Editing a nanobody against a Methylobacterium DUF4926 protein

The target is a DUF4926 domain-containing protein from Methylobacterium. Its site is a surface of beta strands and adjoining loops, where a tyrosine lies among several acidic side chains.

Target sequence: MSFDTMHTLRRAPEATPLFPELSVVVTLCDTVTDDGLPVAAGSRGTIVEVYAGGEAYEVEFARPVIGNATIRAEALKAA

Starting nanobody: EVQLVESGGGLVQPGGSLRLSCAASGFTLSPFLISWVRQAPGKGLEWVSYIVVRLGISNYADSVKGRFTISRDNSKNTLYLQMNSLRAEDTASYYCARARTLKQNPDVWGQGTLVTVSS

Here is the predicted structure of the unmutated complex.
Amino acid sequence: MSFDTMHTLRRAPEATPLFPELSVVVTLCDTVTDDGLPVAAGSRGTIVEVYAGGEAYEVEFARPVIGNATIRAEALKAA
Amino acid sequence: EVQLVESGGGLVQPGGSLRLSCAASGFTLSPFLISWVRQAPGKGLEWVSYIVVRLGISNYADSVKGRFTISRDNSKNTLYLQMNSLRAEDTASYYCARARTLKQNPDVWGQGTLVTVSS
Repeated sequence: MSFDTMHTLRRAPEATPLFPELSVVVTLCDTVTDDGLPVAAGSRGTIVEVYAGGEAYEVEFARPVIGNATIRAEALKAA
Repeated sequence: EVQLVESGGGLVQPGGSLRLSCAASGFTLSPFLISWVRQAPGKGLEWVSYIVVRLGISNYADSVKGRFTISRDNSKNTLYLQMNSLRAEDTASYYCARARTLKQNPDVWGQGTLVTVSS
């Protein structure tokens, strides 16, 4: 059974999260990518996934650090 | 070797409780999303819950919300699924699975643990 089936069956959010997918955001705190690379506060990234109705997000960074990080809503602002 | 191992399944009466464990070896849980998924006999996979381990943020399917809770034991590299107020429809094999995000296919699955809810 593929992950696509599991992803399709998960509950879709009813309300718009603070940062929708594909929104551009800026970090408010230092963090690390999922692979452990540092991401400085003030870094620009793109929302690629919304967790728990917008409590946290997966954010994709491209420069200078390439990678994804999982970041609480409170540590982001709109770009 | 990277592994997830579930345990704690068994036979329980309706209204009862069980706690499942998902023990990780060969990697640390922190950077991953861990999902609980179940498969009732003769049925497809049903997503139950996930936890964003680094942040302790969890989400649940509507069918289990308020009855099931994910928790973590930092000292044991282990996640738990506390299942309360069990119903016959909760009967299934329960699996934990590791992924980087919800959009990526899990790359590590446990063997499953059987939960039977029956009078």

Every structure and binding effect described here is a computational prediction, not a measurement. Residues are numbered sequentially along each chain, not by an antibody scheme, and belong to the binder unless labelled as the target's.

At the start, L33, Y50, V52 and L102 gather around target Y51. L55 rests on the target strand from T70 to R72, while R100 and K103 form salt bridges with target D35 and E21, respectively. This design serves as the current lead.

1. L102->F leaves the binder's predicted hold on the target tighter. This CDR3 residue keeps its backbone hydrogen bond to target E49 but stops packing against target E49 and Y51. Meanwhile, T101 gains a hydrogen bond to target E49 and W109 meets target F3, so the benefit may be indirect. The variant becomes the current lead.

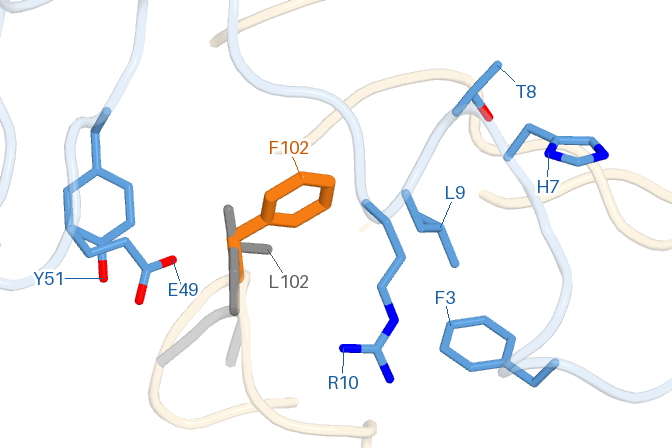
L102->F is shown with the old side chain in gray, the new in orange, and target residues including F3, E49 and Y51 in blue. Only one of the repeated predictions is pictured each time, with dashes for its possible hydrogen bonds; the description keeps to bonds found in a majority of the models.

2. The I57->V + F102->M + Q104->R + N105->P variant's modelled grip is tighter than before. In CDR2, the smaller V57 keeps target A56 but loses target E55 and R72, and nearby R54 gains a hydrogen bond to the backbone of target T70. In CDR3, M102 retains the backbone bond, R104 grazes target N68, and P105 makes no lasting contact. No single edit can be credited, and all four are carried forward.

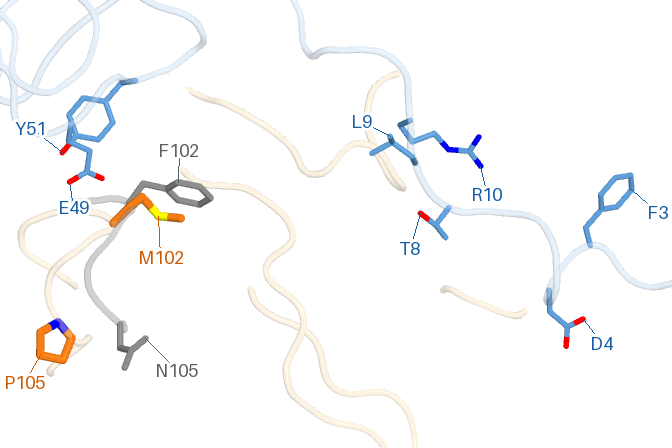
F102->M + N105->P is shown with target F3, D4, E49 and Y51.

3. In simulations, the L55->F + T101->L variant binds far less favorably than the current lead. F55 in CDR2 adds packing on target I71 but loses its backbone hydrogen bond to target R72. Leucine at 101 lacks the hydroxyl that bonded to target E49. Trading polar bonds for nonpolar contact may be the cost, and both edits are dropped.

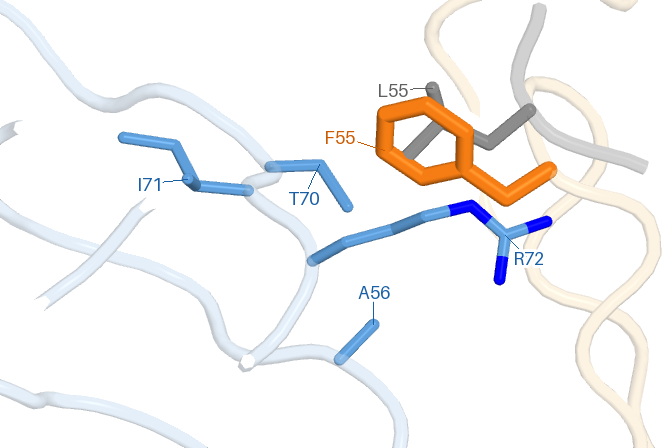
L55->F is shown with target T70, I71 and R72.

4. With L33->Y, the result is a far looser predicted binder than the current lead. Leucine in CDR1 sits against target Y51, whereas the tyrosine variant has no reliable placement. The larger ring may not fit there, so L33 stays.

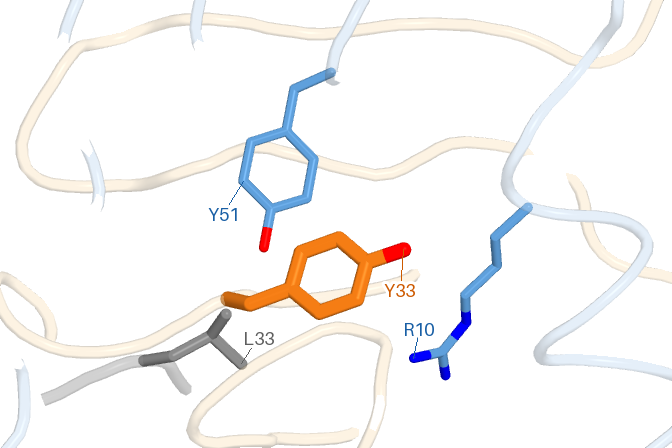
L33->Y is shown with target R10 and Y51.

5. Per the model, L55->Y + T101->H probably impairs recognition of the target severely. Y55 gains a hydrogen bond to the backbone of target T70 but gives up the one to target R72. The binder shifts, and both H101 and M102 lack the earlier bonds to target E49. Either larger side chain could be responsible, and neither is kept.

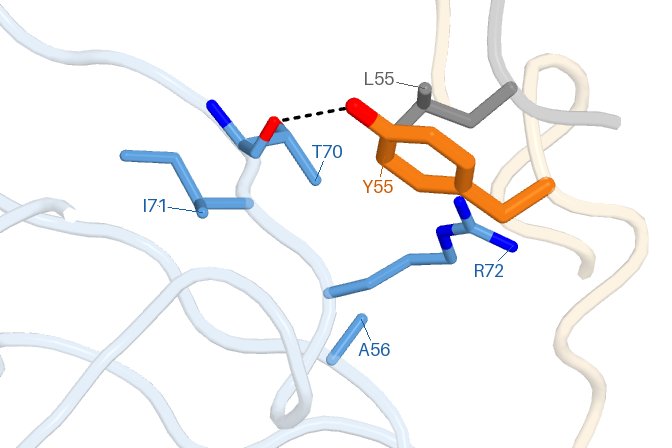
L55->Y is shown with target T70, I71 and R72.

6. R100->K + K103->H leaves the computed hold far looser than the current lead's. Position 100 in CDR3 only brushes the target either way. K103, however, pairs with target E21, bonds to the backbone of target V48 and lies against target E49. The shorter, mostly neutral histidine does none of this, and the binder shifts. That makes K103->H the likelier cause, though it is not tested alone. Both edits are dropped.

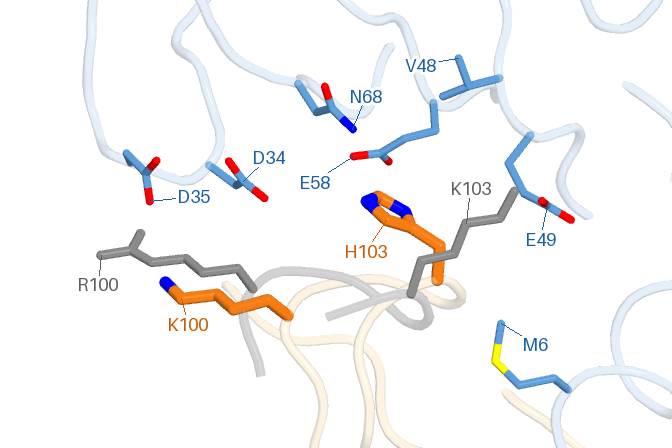
R100->K + K103->H is shown with target D34, D35, V48 and E49.

7. The S58->D variant's predicted grip is about the same as before. Both side chains at this CDR2 position only skim target A52, which may explain why the added charge matters little. A new hydrogen bond from D62 to the backbone of target A12 brings no evident gain, and S58 stays.

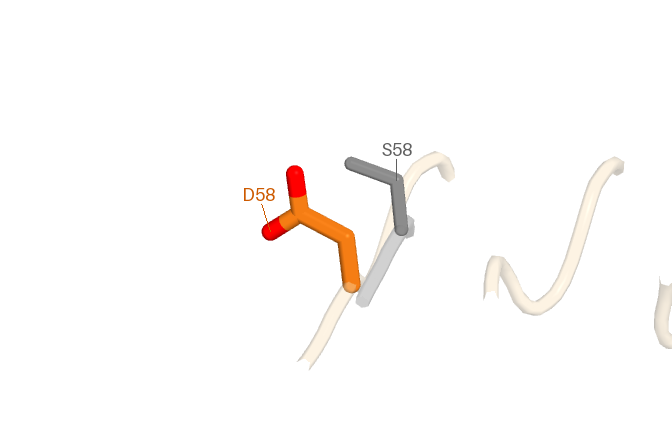
S58->D is shown with no target residue near enough to draw.

8. In the modelled complex, the Y50->F variant binds far less favorably than the current lead. The CDR2 ring still rests on target Y51, but removing its hydroxyl removes the hydrogen bond to the backbone of target A52. So small a chemical change suggests that this bond matters greatly, and Y50 is retained.

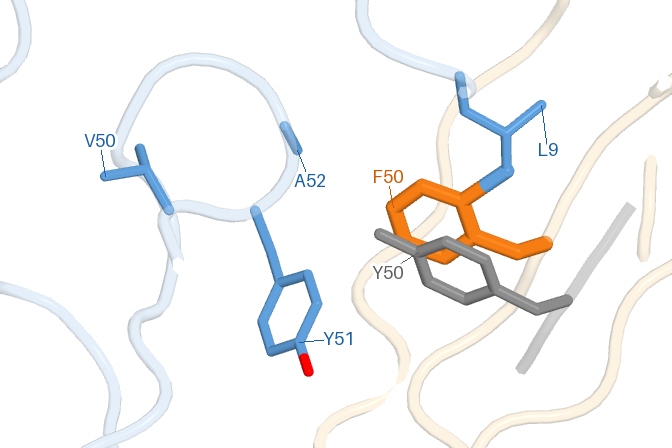
Y50->F is shown with target V50, Y51 and A52.

9. Y50->W yields a far looser predicted binder than the current lead. The model cannot place this variant with confidence, so its contacts are unknown. Tryptophan is bulkier and also lacks the hydroxyl, consistent with a need for more than an aromatic ring. The edit is discarded.

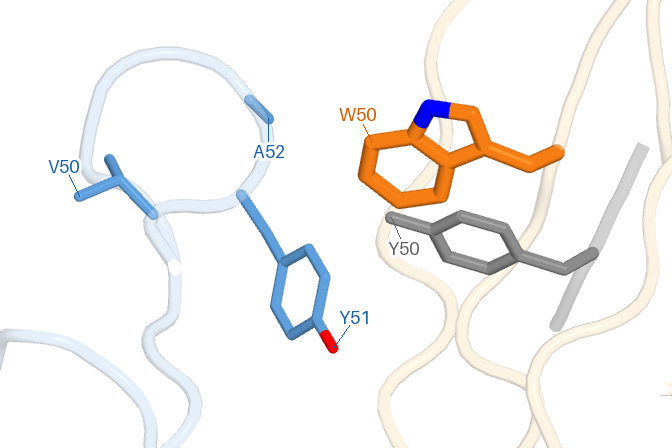
Y50->W is shown with target V50, Y51 and A52.

10. According to the model, S58->N probably leaves recognition of the target intact. Like serine and aspartate, asparagine scarcely reaches target A52, so the position appears to accept small polar residues. The current lead is unchanged.

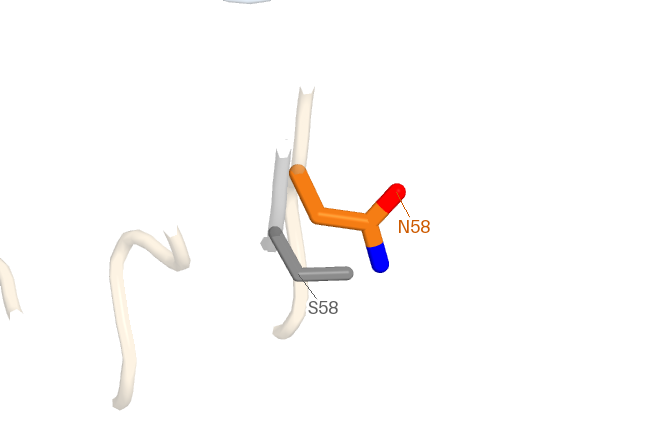
S58->N is shown with no target residue close enough to include.

11. L33->E + V57->K + S58->F + M102->L leaves the predicted hold far looser. No dependable binding arrangement emerges. Charges replace the nonpolar side chains that met target Y51 and A56, and burying them could be costly, but the four effects cannot be separated. None is carried forward.

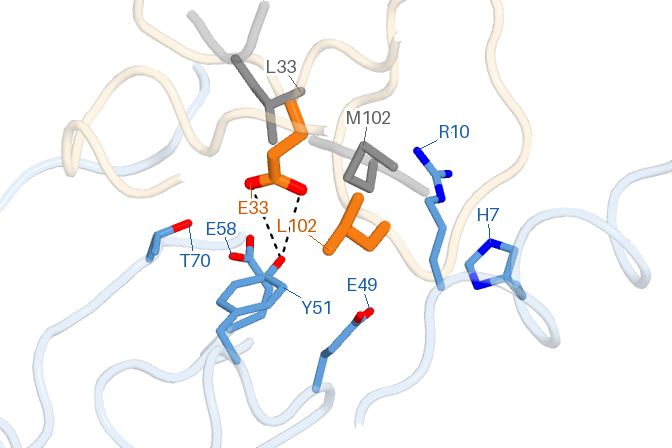
L33->E + M102->L is shown with target R10, E49 and Y51.

12. The Y50->V + L55->E variant's computed grip is far looser than before, and its position on the target is uncertain. Valine offers neither the ring that met target Y51 nor the hydroxyl, while glutamate puts a charge where leucine lay against target T70 and R72. Losing Y50 might alone account for the result, and both edits are dropped.

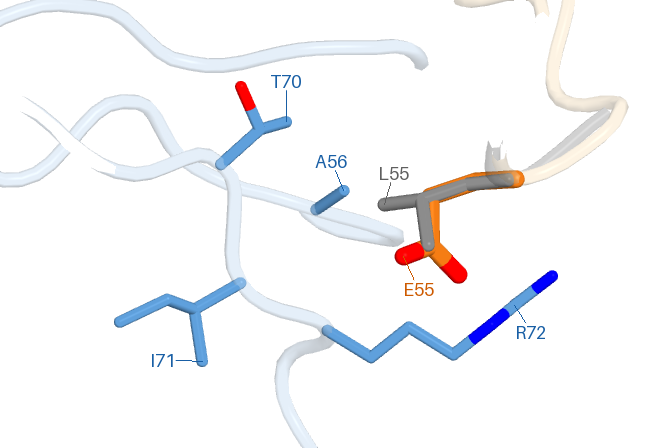
L55->E is shown with target T70, I71 and R72, with the variant laid onto the earlier design's pose.

13. In simulations, the N59->F variant binds far less favorably than the current lead. This CDR2 residue keeps its contact with target A52 and adds one with target P13. The contacts do not explain the decline, and N59 stays.

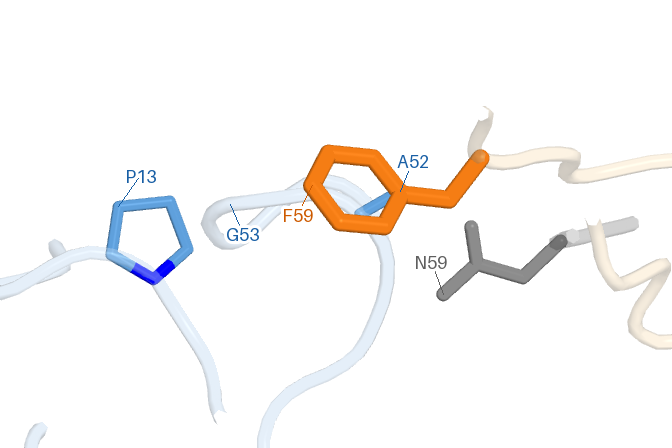
N59->F is shown with target P13, A52 and G53.

14. With S30->E + V52->I, the result is a tighter predicted binder than the current lead. Position 30 in CDR1 makes no stable contact before or after. I52 in CDR2 touches target Y51 and T70 as valine did, and its extra carbon may fill that space better, although the edit is not isolated. Both edits enter the current lead.

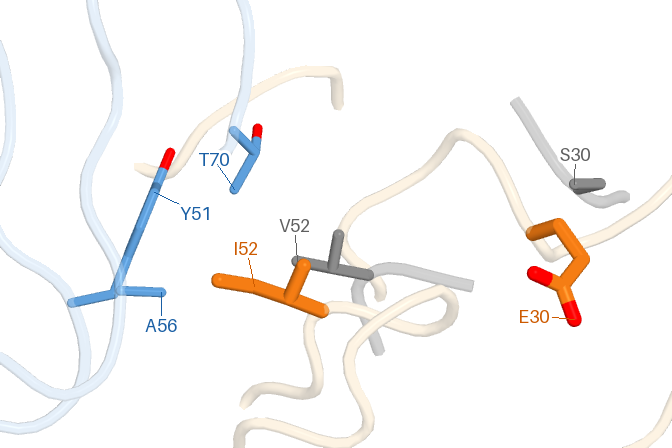
S30->E + V52->I is shown with target Y51, A56 and T70.

15. Per the model, M102->L probably impairs recognition of the target. In the current lead, M102 lies against target F3 and D4 and bonds to them backbone to backbone. Leucine instead meets target R10 and Y51, the binder shifts, and L33, S35 and L45 lose contacts with the target's N-terminal segment. Flexible, unbranched methionine may accommodate that segment better, and it is kept.

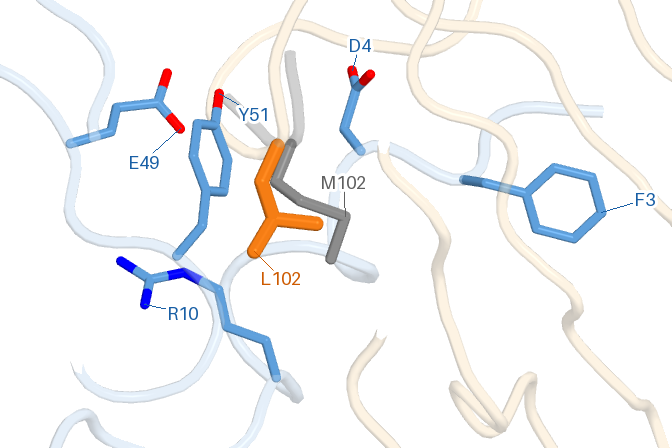
M102->L is shown with target F3, D4, R10 and Y51.

16. L33->I + S58->R + N59->G + R104->W leaves the modelled hold far looser. I33 keeps target Y51 but loses target F3, G59 has no side chain to set against target A52, and R58 and W104 make little or no contact. The binder shifts, shedding further packing on target F3 and M6. These losses may explain the decline, but no one edit can be blamed, and all are dropped.

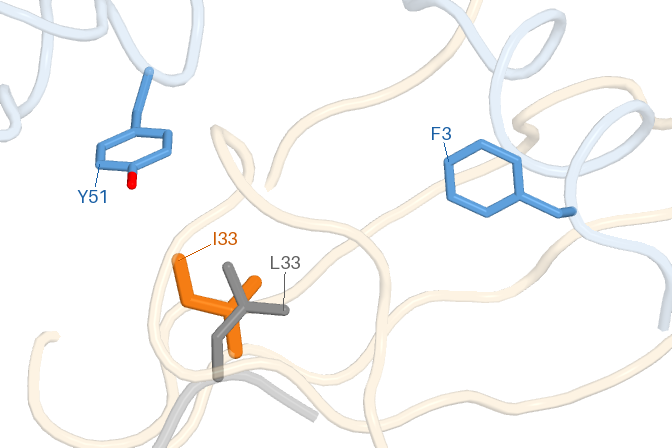
L33->I is shown with target F3 and Y51.

The best design is variant 14, which carries S30->E + V52->I + I57->V + L102->M + Q104->R + N105->P. It is predicted to bind far better than the start, with moderate confidence in the modelled interface.

Final nanobody: EVQLVESGGGLVQPGGSLRLSCAASGFTLEPFLISWVRQAPGKGLEWVSYIIVRLGVSNYADSVKGRFTISRDNSKNTLYLQMNSLRAEDTASYYCARARTMKRPPDVWGQGTLVTVSS

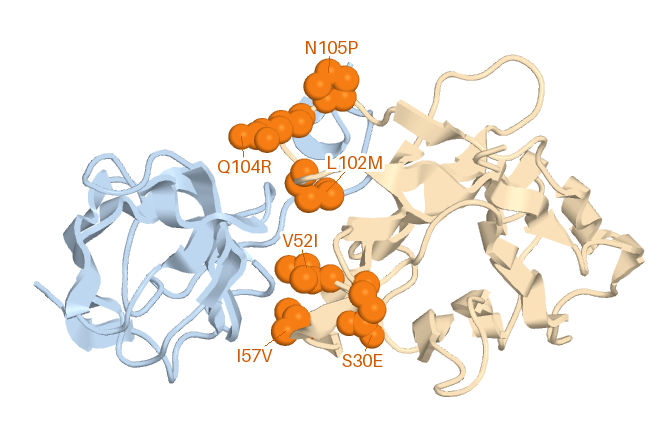
The final complex is shown with the target in pale blue, the binder in pale orange, and side chains that differ from the start as orange spheres.

Around target Y51, the predictions favor aliphatic side chains at 33 and 52, and a tyrosine at 50 whose hydroxyl reaches the backbone of target A52. Near the acidic target E49 and E21, they favor a small hydrogen-bond donor, T101, and a long positive side chain, K103. Leucine suits position 55, beside target T70 and R72. Methionine suits 102, where it joins V37, W47 and P106 around target F3, while position 58 tolerates small polar residues.

The predictions argue against replacing Y50, placing aromatic rings at 33 or 59, or returning to leucine at 102. Combined edits also suggest avoiding bulkier residues at 55 and 101 and the loss of charge at 103. Overall, they favor preserving the hydrogen bonds to target E49, A52 and R72 over adding larger side chains.